# Shaping a minibinder against a Halogeometricum protein

The target is a predicted DNA binding protein from Halogeometricum borinquense, or possibly one domain of it.

Target sequence: MLEYTFRIRHEGCWTENLNDRFPDISAAIIYSYRLLGISITMIEATNVSDADAFVEWLNDHEVMTVAQLVSYDADRETAFVSLAGDYETDTEPVLNVLLRNRCFPTVPATVTGGREHWSVIASDHEQVSRTHEELQKIGHVEVDSLRTPELDRLLTGLSEVKQGCPRSLAAPA

The binder is a helical miniprotein of 66 residues.

Starting design: DVEEFLRAVENADGDPEELIAAIREVQDFLREAKDNGNFDPFADLFFALRELMQKYDAADERERRR

Predicted structure:
């Protein structure tokens, strides 16, 4: 088991230019679905001091069919935004590449510094290498880390897990 | 009429070509709403778009298995 952490840049996407316009905003990708070049995305953006300006900026992108503010907590400067995009090409989202190659995200991806930041669990070096190659077809990828030591300790800890860890519940689809 | 269209979308479960046409129509409603600054229907249109895309994906999967 490997922990694979990387950043990916998508040329011409709002994610690339976000921090040029709003230096302090960080966005978590809560949900993403793309089909036929059409994308549906839900984001949670933090450090949003002006929600109207942010949503207007999103809507000013040619590929953005609509960006809609779902909720805004001014005290936390946190905006929840729905995005509908329409791209000329049917590029595959990062999550699809990851899941096809049996790589599982550990946290929601974040958008900062013109990059999507991903952390995933992969089975072995071959899966990481194949996944990296496929990701390079959809963006410019930079590897932050590839590690095994924590997974080895996790596997040892699993044989000793008797501490009443809550059972996980699979949500119905 | 957006409400009439949205009602039809709830019952759509058909031919992939019909689903593509409905997807394009939702996109046109969304673009029109954005261009006119009328955001009242956005939530309903957004979820309709997602539902139609999911129906298309399921219908296309069945076609590919034939």
């Amino acid at each position: 088991m490997l922990e694979y952490t990387f950043r990916i840049r998508h040329e011409g996407c709002w994610t690339e230019n976000l921090n040029d316009r709003f230096p302090d905003i960080s966005a978590a990708i809560i949900y993403s679905y793309r089909l036929l070049g059409i994308s549906i995305t839900m984001i949670e953006a933090t450090n949003v001091s002006d929600a109207d300006a942010f949503v207007e900026w999103l809507n000013d992108h040619e590929v953005m069919t609509v960006a809609q503010l779902v909720s805004y907590d001014a005290d936390r400067e946190t905006a929840f935004v729905s995005l509908a995009g329409d791209y000329e090409t049917d590029t595959e989202p990062v999550l699809n590449v990851l899941l096809r190659n049996r790589c599982f995200p550990t946290v929601p991806a974040t958008v900062t510094g013109g990059r999507e930041h991903w952390s995933v669990i992969a089975s072995d070096h071959e899966q990481v290498s194949r996944t990296h190659e496929e990701l390079q077809k959809i963006g410019h990828v930079e590897v932050d880390s590839l590690r095994t030591p924590e997974l080895d300790r996790l596997l040892t800890g699993l044989s000793e897990v008797k501490q009443g860890c809550p059972r996980s519940l699979a949500a119905p689809a | 009429d957006v409400e009439e269209f949205l009602r039809a979308v709830e019952n759509a479960d058909g031919d992939p070509e019909e689903l593509i046409a409905a997807i394009r129509e939702v996109q046109d409603f969304l673009r029109e709403a954005k261009d006119n600054g009328n955001f009242d229907p956005f939530a309903d249109l957004f979820f309709a778009l997602r539902e139609l895309m999911q129906k298309y994906d399921a219908a296309d999967e069945r076609e590919r298995r034939r």

The site lies mostly on the target's strands. Y31, Y33, L35, I38 and I40, with loop residue L36, offer aromatic and aliphatic surface, while N59, M64, T65, V66, Q68, S82, A84 and D86 mix polar and nonpolar groups. The binder meets them with helix 2 and helix 3.

Every structure and every change in binding described here is computed, not measured. Each step modifies the current lead, and its substitutions carry forward only if the variant takes over that role.

## Step 1: F42I/A43S

On binder helix 3, F42 rests against target V66 and Q68, while A43 has no steady contact. With F42I/A43S installed, the design is predicted to be a superior binder and becomes the current lead.

I42 keeps the same partners, and S43 hydrogen-bonds to target Q68. A trimmer hydrophobe beside a small hydroxyl may suit this partly polar patch.

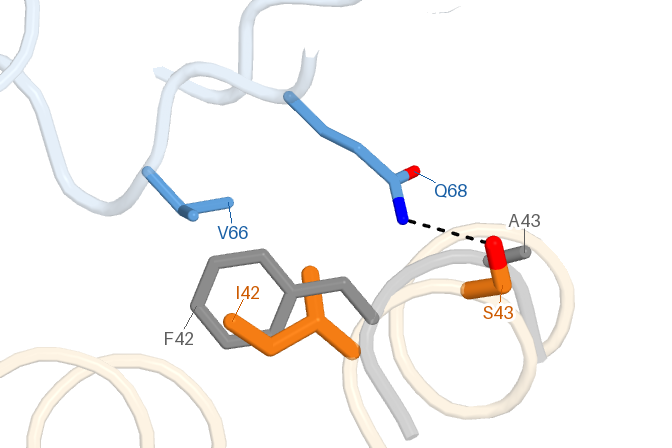
F42I/A43S beside target V66 and Q68, with old side chains gray, new ones orange and target residues blue. These views use one predicted model apiece and draw its polar contacts as dashes; the discussion ignores those that don't recur across predictions.

## Step 2: Q27L/L30R/Y56F/D57Y

On helix 2, Q27 touches target I38, and L30 touches T65 and V66. On helix 3, Y56 lies against target L35 and L36, and D57 grazes Y33 and L35. Predicted binding goes down sharply, so the lead stands.

No reliable pose emerges. Forcing a long, charged arginine into leucine's place is one plausible cause among several.

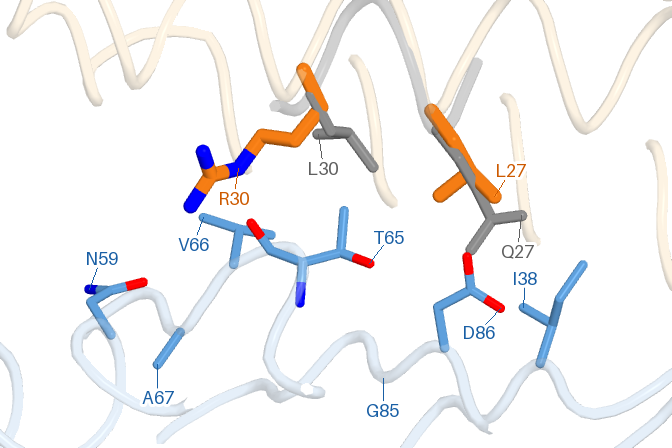
Q27L/L30R overlaid on the earlier pose, near target I38, T65 and V66.

## Step 3: R50Y/M53Q

Binder R50 leans on target I40. M53 nestles among target Y33, R34, L35, I38 and I40, with a backbone hydrogen bond to Y33. Should R50Y/M53Q be made, recognition is expected to deteriorate severely, and the pair is dropped.

Again the complex cannot be placed with confidence. A polar amide probably fits methionine's greasy surroundings poorly, though tyrosine's bulk could also matter.

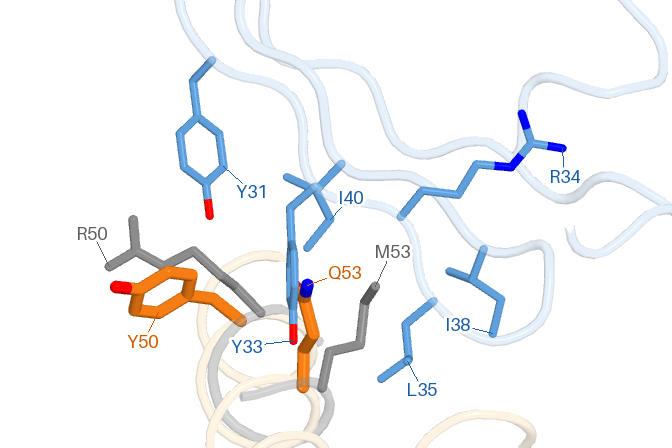
R50Y/M53Q overlaid on the earlier pose, near target Y33, L35, I38 and I40.

## Step 4: R24Y/F46W

Binder R24 has no lasting contact, while F46 covers target I40, V66, S82, L83 and A84. With both substitutions, the model predicts a stronger binder, and the lead changes.

Y24 reaches target I38. W46 contacts target I40, T41, M42 and S82 and hydrogen-bonds to the L83 backbone, which phenylalanine's ring cannot do. Either aromatic could explain the gain. Binder Q54 also gains a bond to target Y31, while S43 loses its bond to Q68.

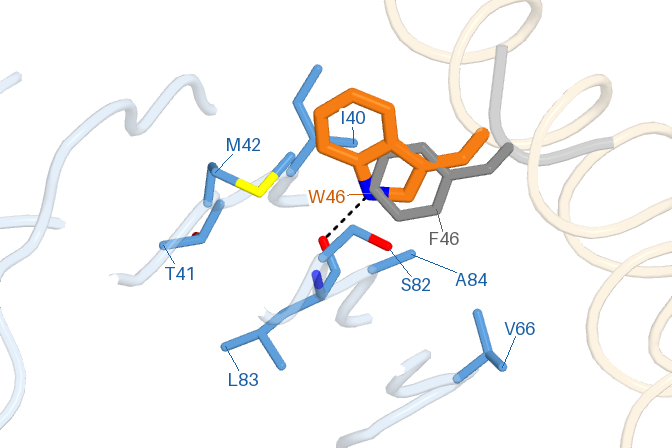
F46W among target I40, M42, S82 and L83.

## Step 5: I20K/F39H

Binder I20 touches target L36, and F39 only brushes Q68. Computed binding goes up with I20K/F39H, and both are kept.

K20 still lies against target L36, and H39 makes a backbone hydrogen bond with Q68. These peripheral positions may prefer polar side chains that tolerate water.

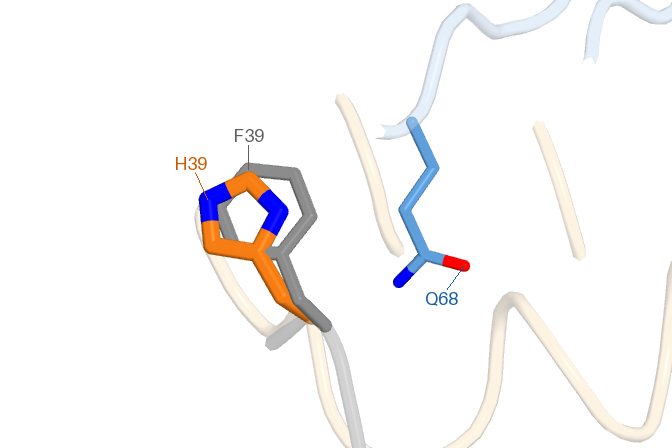
F39H beside target Q68.

## Step 6: W46L/R50H/Q54L/D57E

Along helix 3, W46 touches target I40 and S82 and bonds to the L83 backbone, and R50 lies on Y31 and I40. Binder Q54 touches target Y33, while D57 bonds to Y33 and touches L35. Should all four change, modelled recognition improves, giving a new lead.

L46 settles on target V66 and Q68, and S43 regains its bond to Q68. H50 hydrogen-bonds to target Y31 and contacts Y31, Y33 and I40. L54 and E57 both lie against target Y33, with E57 keeping the hydrogen bond. A closer fit around the tyrosines may be responsible, but no single substitution can be credited.

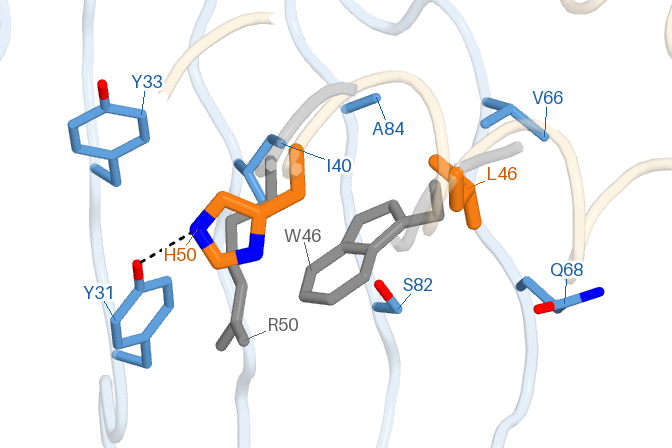
W46L/R50H with target Y31, Y33, I40, V66 and Q68.

## Step 7: I42T/L46F

Binder I42 and L46 both sit against target V66 and Q68. With I42T/L46F installed, the design is predicted to be an inferior binder and is set aside.

T42 hydrogen-bonds to target Q68, and F46 spreads across I40, V66, S82, L83 and A84. However, binder S43 loses its bond to Q68, and K34 its bond to the T65 backbone. The new contacts apparently fail to repay the loss of the aliphatic pair.

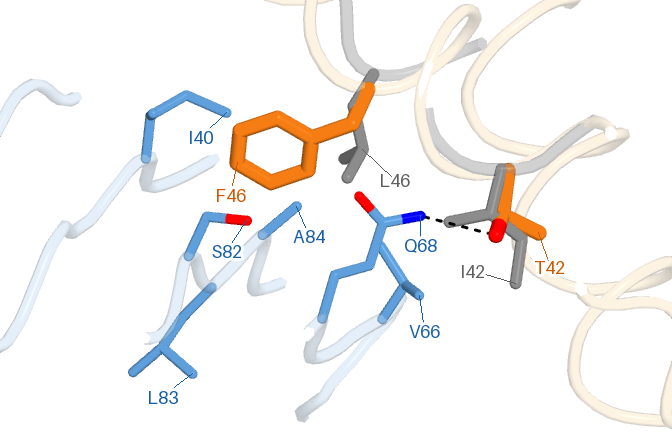
I42T/L46F near target I40, V66, Q68 and S82.

## Step 8: L46M/L49P

Binder L46 contacts target V66 and Q68, and L49 contacts I40. Predicted binding falls steeply, and neither substitution is kept.

M46 shifts toward target Q68 and V70, P49 scarcely reaches I40, and binder M53 loses its backbone bond to Y33. Proline lacks the amide hydrogen a helix needs, so distortion of helix 3 is the likeliest explanation.

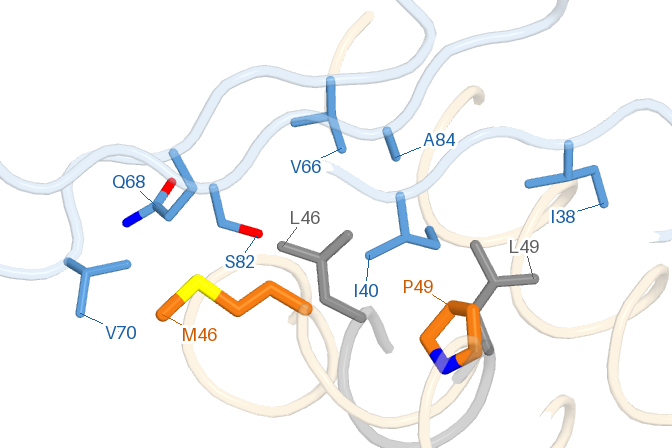
L46M/L49P near target I40, V66, Q68 and V70.

## Step 9: K20R/L46Q

Binder K20 rests on target L36, and L46 on V66 and Q68. Should K20R/L46Q be made, recognition is expected to weaken, so the lead holds.

R20 keeps the L36 contact. Q46 touches target V66 and bonds to S82 but leaves Q68. As the change at 20 is conservative, lost nonpolar packing at 46 seems the more likely cost.

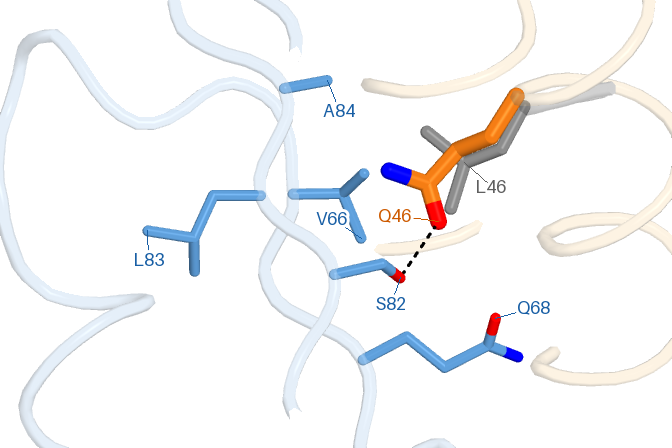
L46Q near target V66, Q68 and S82.

## Step 10: Q27Y/M53F/E57R

Binder Q27 touches target I38, M53 sits among Y33, L35, I38 and I40, and E57 bonds to Y33. With these three replaced, the prediction is a far poorer binder, which is discarded.

Y27 adds hydrogen bonds to target T65 and the G85 and D86 backbone, and F53 keeps methionine's packing partners. But the bonds to target Y33 from 53 and 57 disappear, and binder L30, K34 and I42 each lose packing. The rigid rings may push the helices out of place.

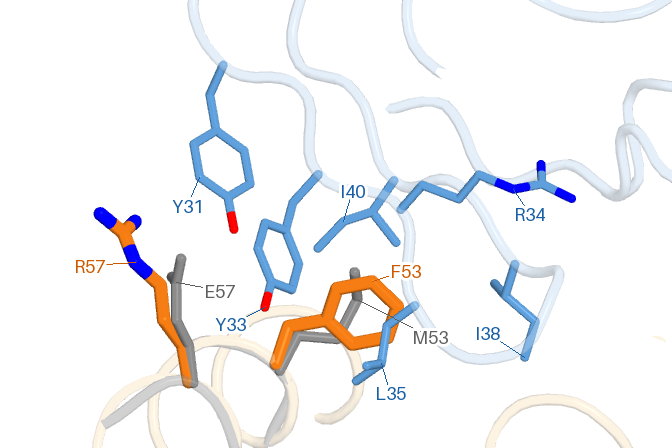
M53F/E57R near target Y33, L35, I38 and I40, with the old binder overlaid on the new pose.

## Step 11: L46K/L54N/E57Q

Binder L46 covers target V66 and Q68, while L54 and E57 lie against Y33. Computed binding drops heavily, leaving the lead unchanged.

K46 hydrogen-bonds to target S82, and N54 and Q57 to Y33, but the packing from all three positions is gone. Polar groups must shed water to form such bonds, so they probably return less than the leucines did.

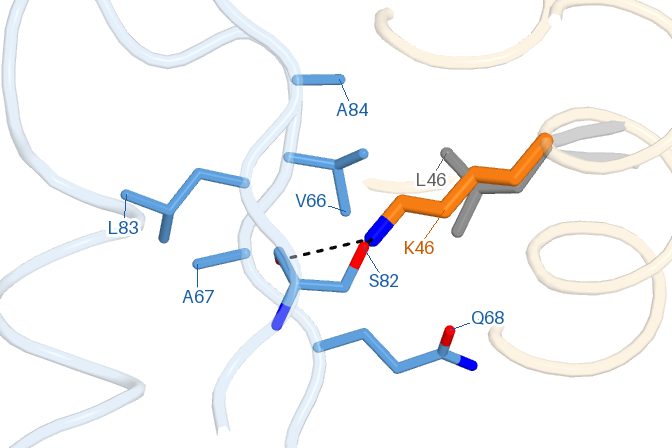
L46K near target V66, Q68 and S82, with the old binder overlaid on the new pose.

## Step 12: I42T/H50A/L54F

Binder I42 touches target V66 and Q68, H50 bonds to Y31 and contacts Y33 and I40, and L54 touches Y33. Should this trio be introduced, modelled recognition deteriorates badly, and it is not adopted.

T42 and F54 keep their predecessors' partners. A50 loses both target tyrosines and only skims I40, and binder M53 also leaves I40. The gap left by histidine is the main suspect.

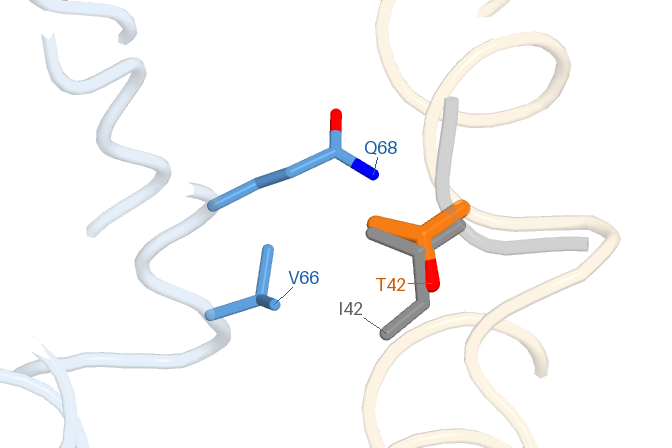
I42T beside target V66 and Q68.

## Step 13: K20L/K34I/L54F

Binder K20 touches target L36, and L54 touches Y33. K34, on helix 2, hydrogen-bonds to the backbone of target N59, M64 and T65. With K20L/K34I/L54F installed, a much weaker binder is predicted, and the lead stays.

The variant has no dependable pose. Isoleucine's side chain cannot donate hydrogen bonds, so losing lysine's anchor is a reasonable guess.

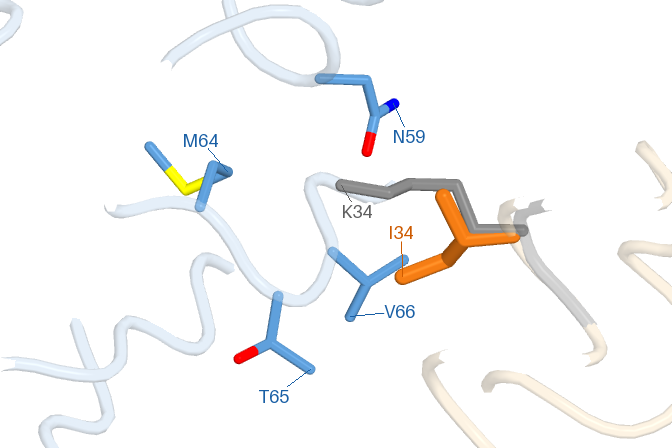
K34I overlaid on the earlier pose, near target N59, M64 and T65.

## Step 14: R31K/K34H

Binder R31 forms a salt bridge with target D86, and K34 grips the backbone of N59, M64 and T65. Predicted binding goes down a long way, so both original residues remain.

K31 preserves the salt bridge, whereas H34 reaches only target N59. This points to position 34, where lysine's length and ammonium tip seem suited to gathering backbone carbonyls.

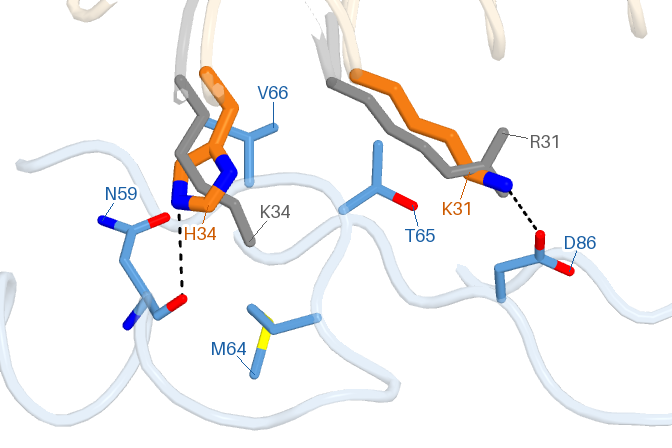
R31K/K34H with target N59, M64, T65 and D86.

## Step 15: Y24M/E57Q

Binder Y24 now only grazes target L36 and I38, while E57 bonds to and lies against Y33. Should Y24M/E57Q be made, recognition is expected to continue about the same, and the lead is retained.

M24 brushes target I38, and Q57 keeps the Y33 hydrogen bond. Charge at 57 looks dispensable, which casts more suspicion on the leucine replacements in step 11.

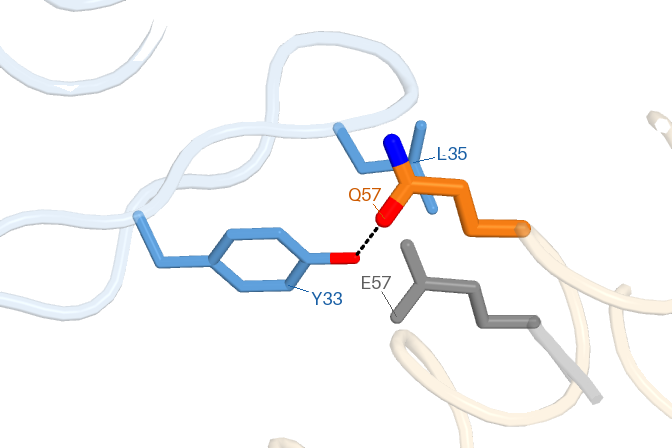
E57Q beside target Y33 and L35.

## Step 16: L46T/L54F

Binder L46 meets target V66 and Q68, and L54 meets Y33. With L46T/L54F in place, the model gives an inferior binder, which is not kept.

F54 stays on target Y33, but T46 seems too short, making only glancing contact with I40, V66 and S82. The milder loss suggests L54F alone does not explain steps 12 and 13.

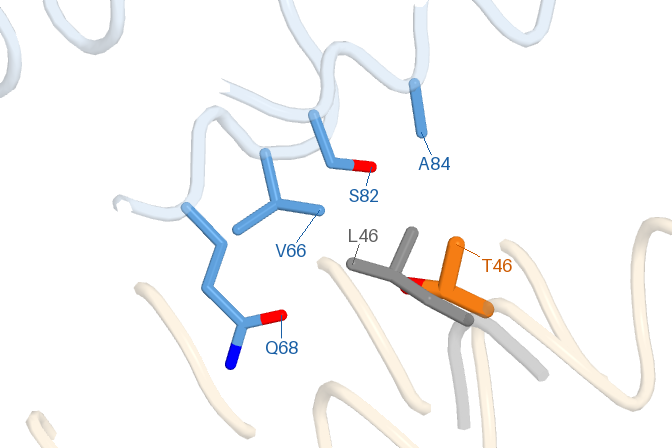
L46T near target V66, Q68, S82 and A84.

## Step 17: L30V/M53A/E57D

Binder L30 touches target T65, M53 fills the space among Y33, L35, I38 and I40, and E57 bonds to Y33. Computed binding plunges, and the lead carries on.

No confident pose is found. All three side chains shrink, and alanine at 53 probably leaves the largest hole.

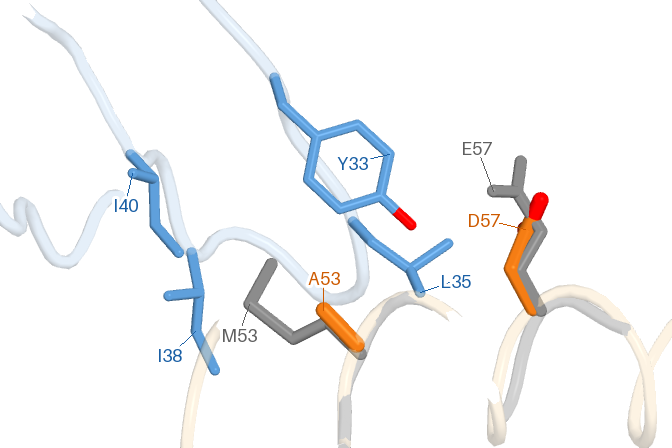
M53A/E57D overlaid on the earlier pose, near target Y33, L35, I38 and I40.

## Step 18: V26T/H39N/E51T

Binder V26 and E51 have no steady target contact, and H39 now just skims target Q68. Should these substitutions be made, recognition is predicted to improve, and the variant takes the lead.

T26 and T51 make no steady contact either, and N39 still only skims target Q68. The contacts do not explain this gain.

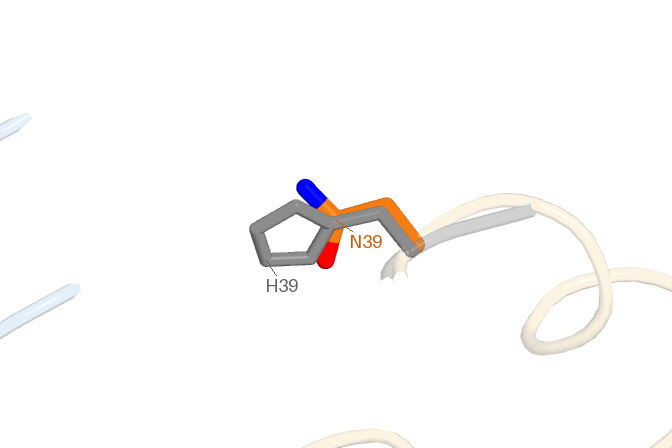
H39N, with no target residue close enough to draw.

## What this target wants

The best design comes from step 18 and combines steps 1, 4, 5, 6 and 18. It has a confidently modelled interface and is predicted to bind far better than the start.

Final design: DVEEFLRAVENADGDPEELKAAIYETQDFLREAKDNGNNDPISDLLFALHTLMLKYEAADERERRR

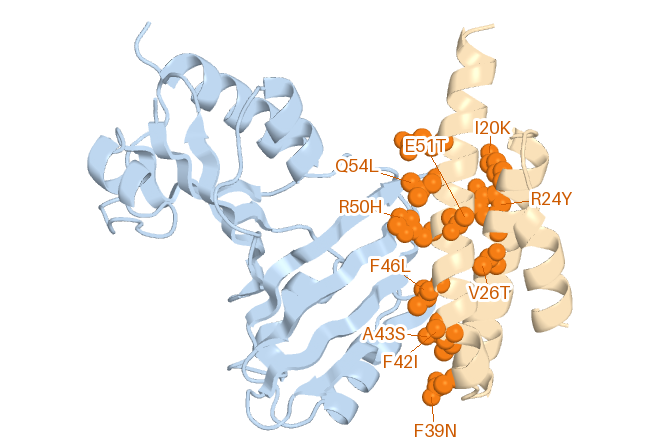
The final complex, with the target pale blue, the binder pale orange and changed side chains as orange spheres.

Substitutions were always tried in groups, so preferences at single positions are inferences. On binder helix 3, the predictions favor a flexible hydrophobe, M53, among target Y33, L35, I38 and I40, with L49 on I40 and Y56 on L35 and L36. Aliphatic I42 and L46 suit target V66 and Q68, helped by the hydroxyl of S43. The target's tyrosines are served by H50, nonpolar L54 and a hydrogen-bonding glutamate or glutamine at 57.

On helix 2, they favor K34 reaching the target backbone at N59, M64 and T65, and a positive residue at 31 facing D86. Binder Q27 and L30 stay against target I38 and T65.

The predictions argue against proline within helix 3, shrinking 50 or 53, a polar or aromatic residue at 53, replacing K34, and trading leucine's packing at 46 for a hydrogen bond.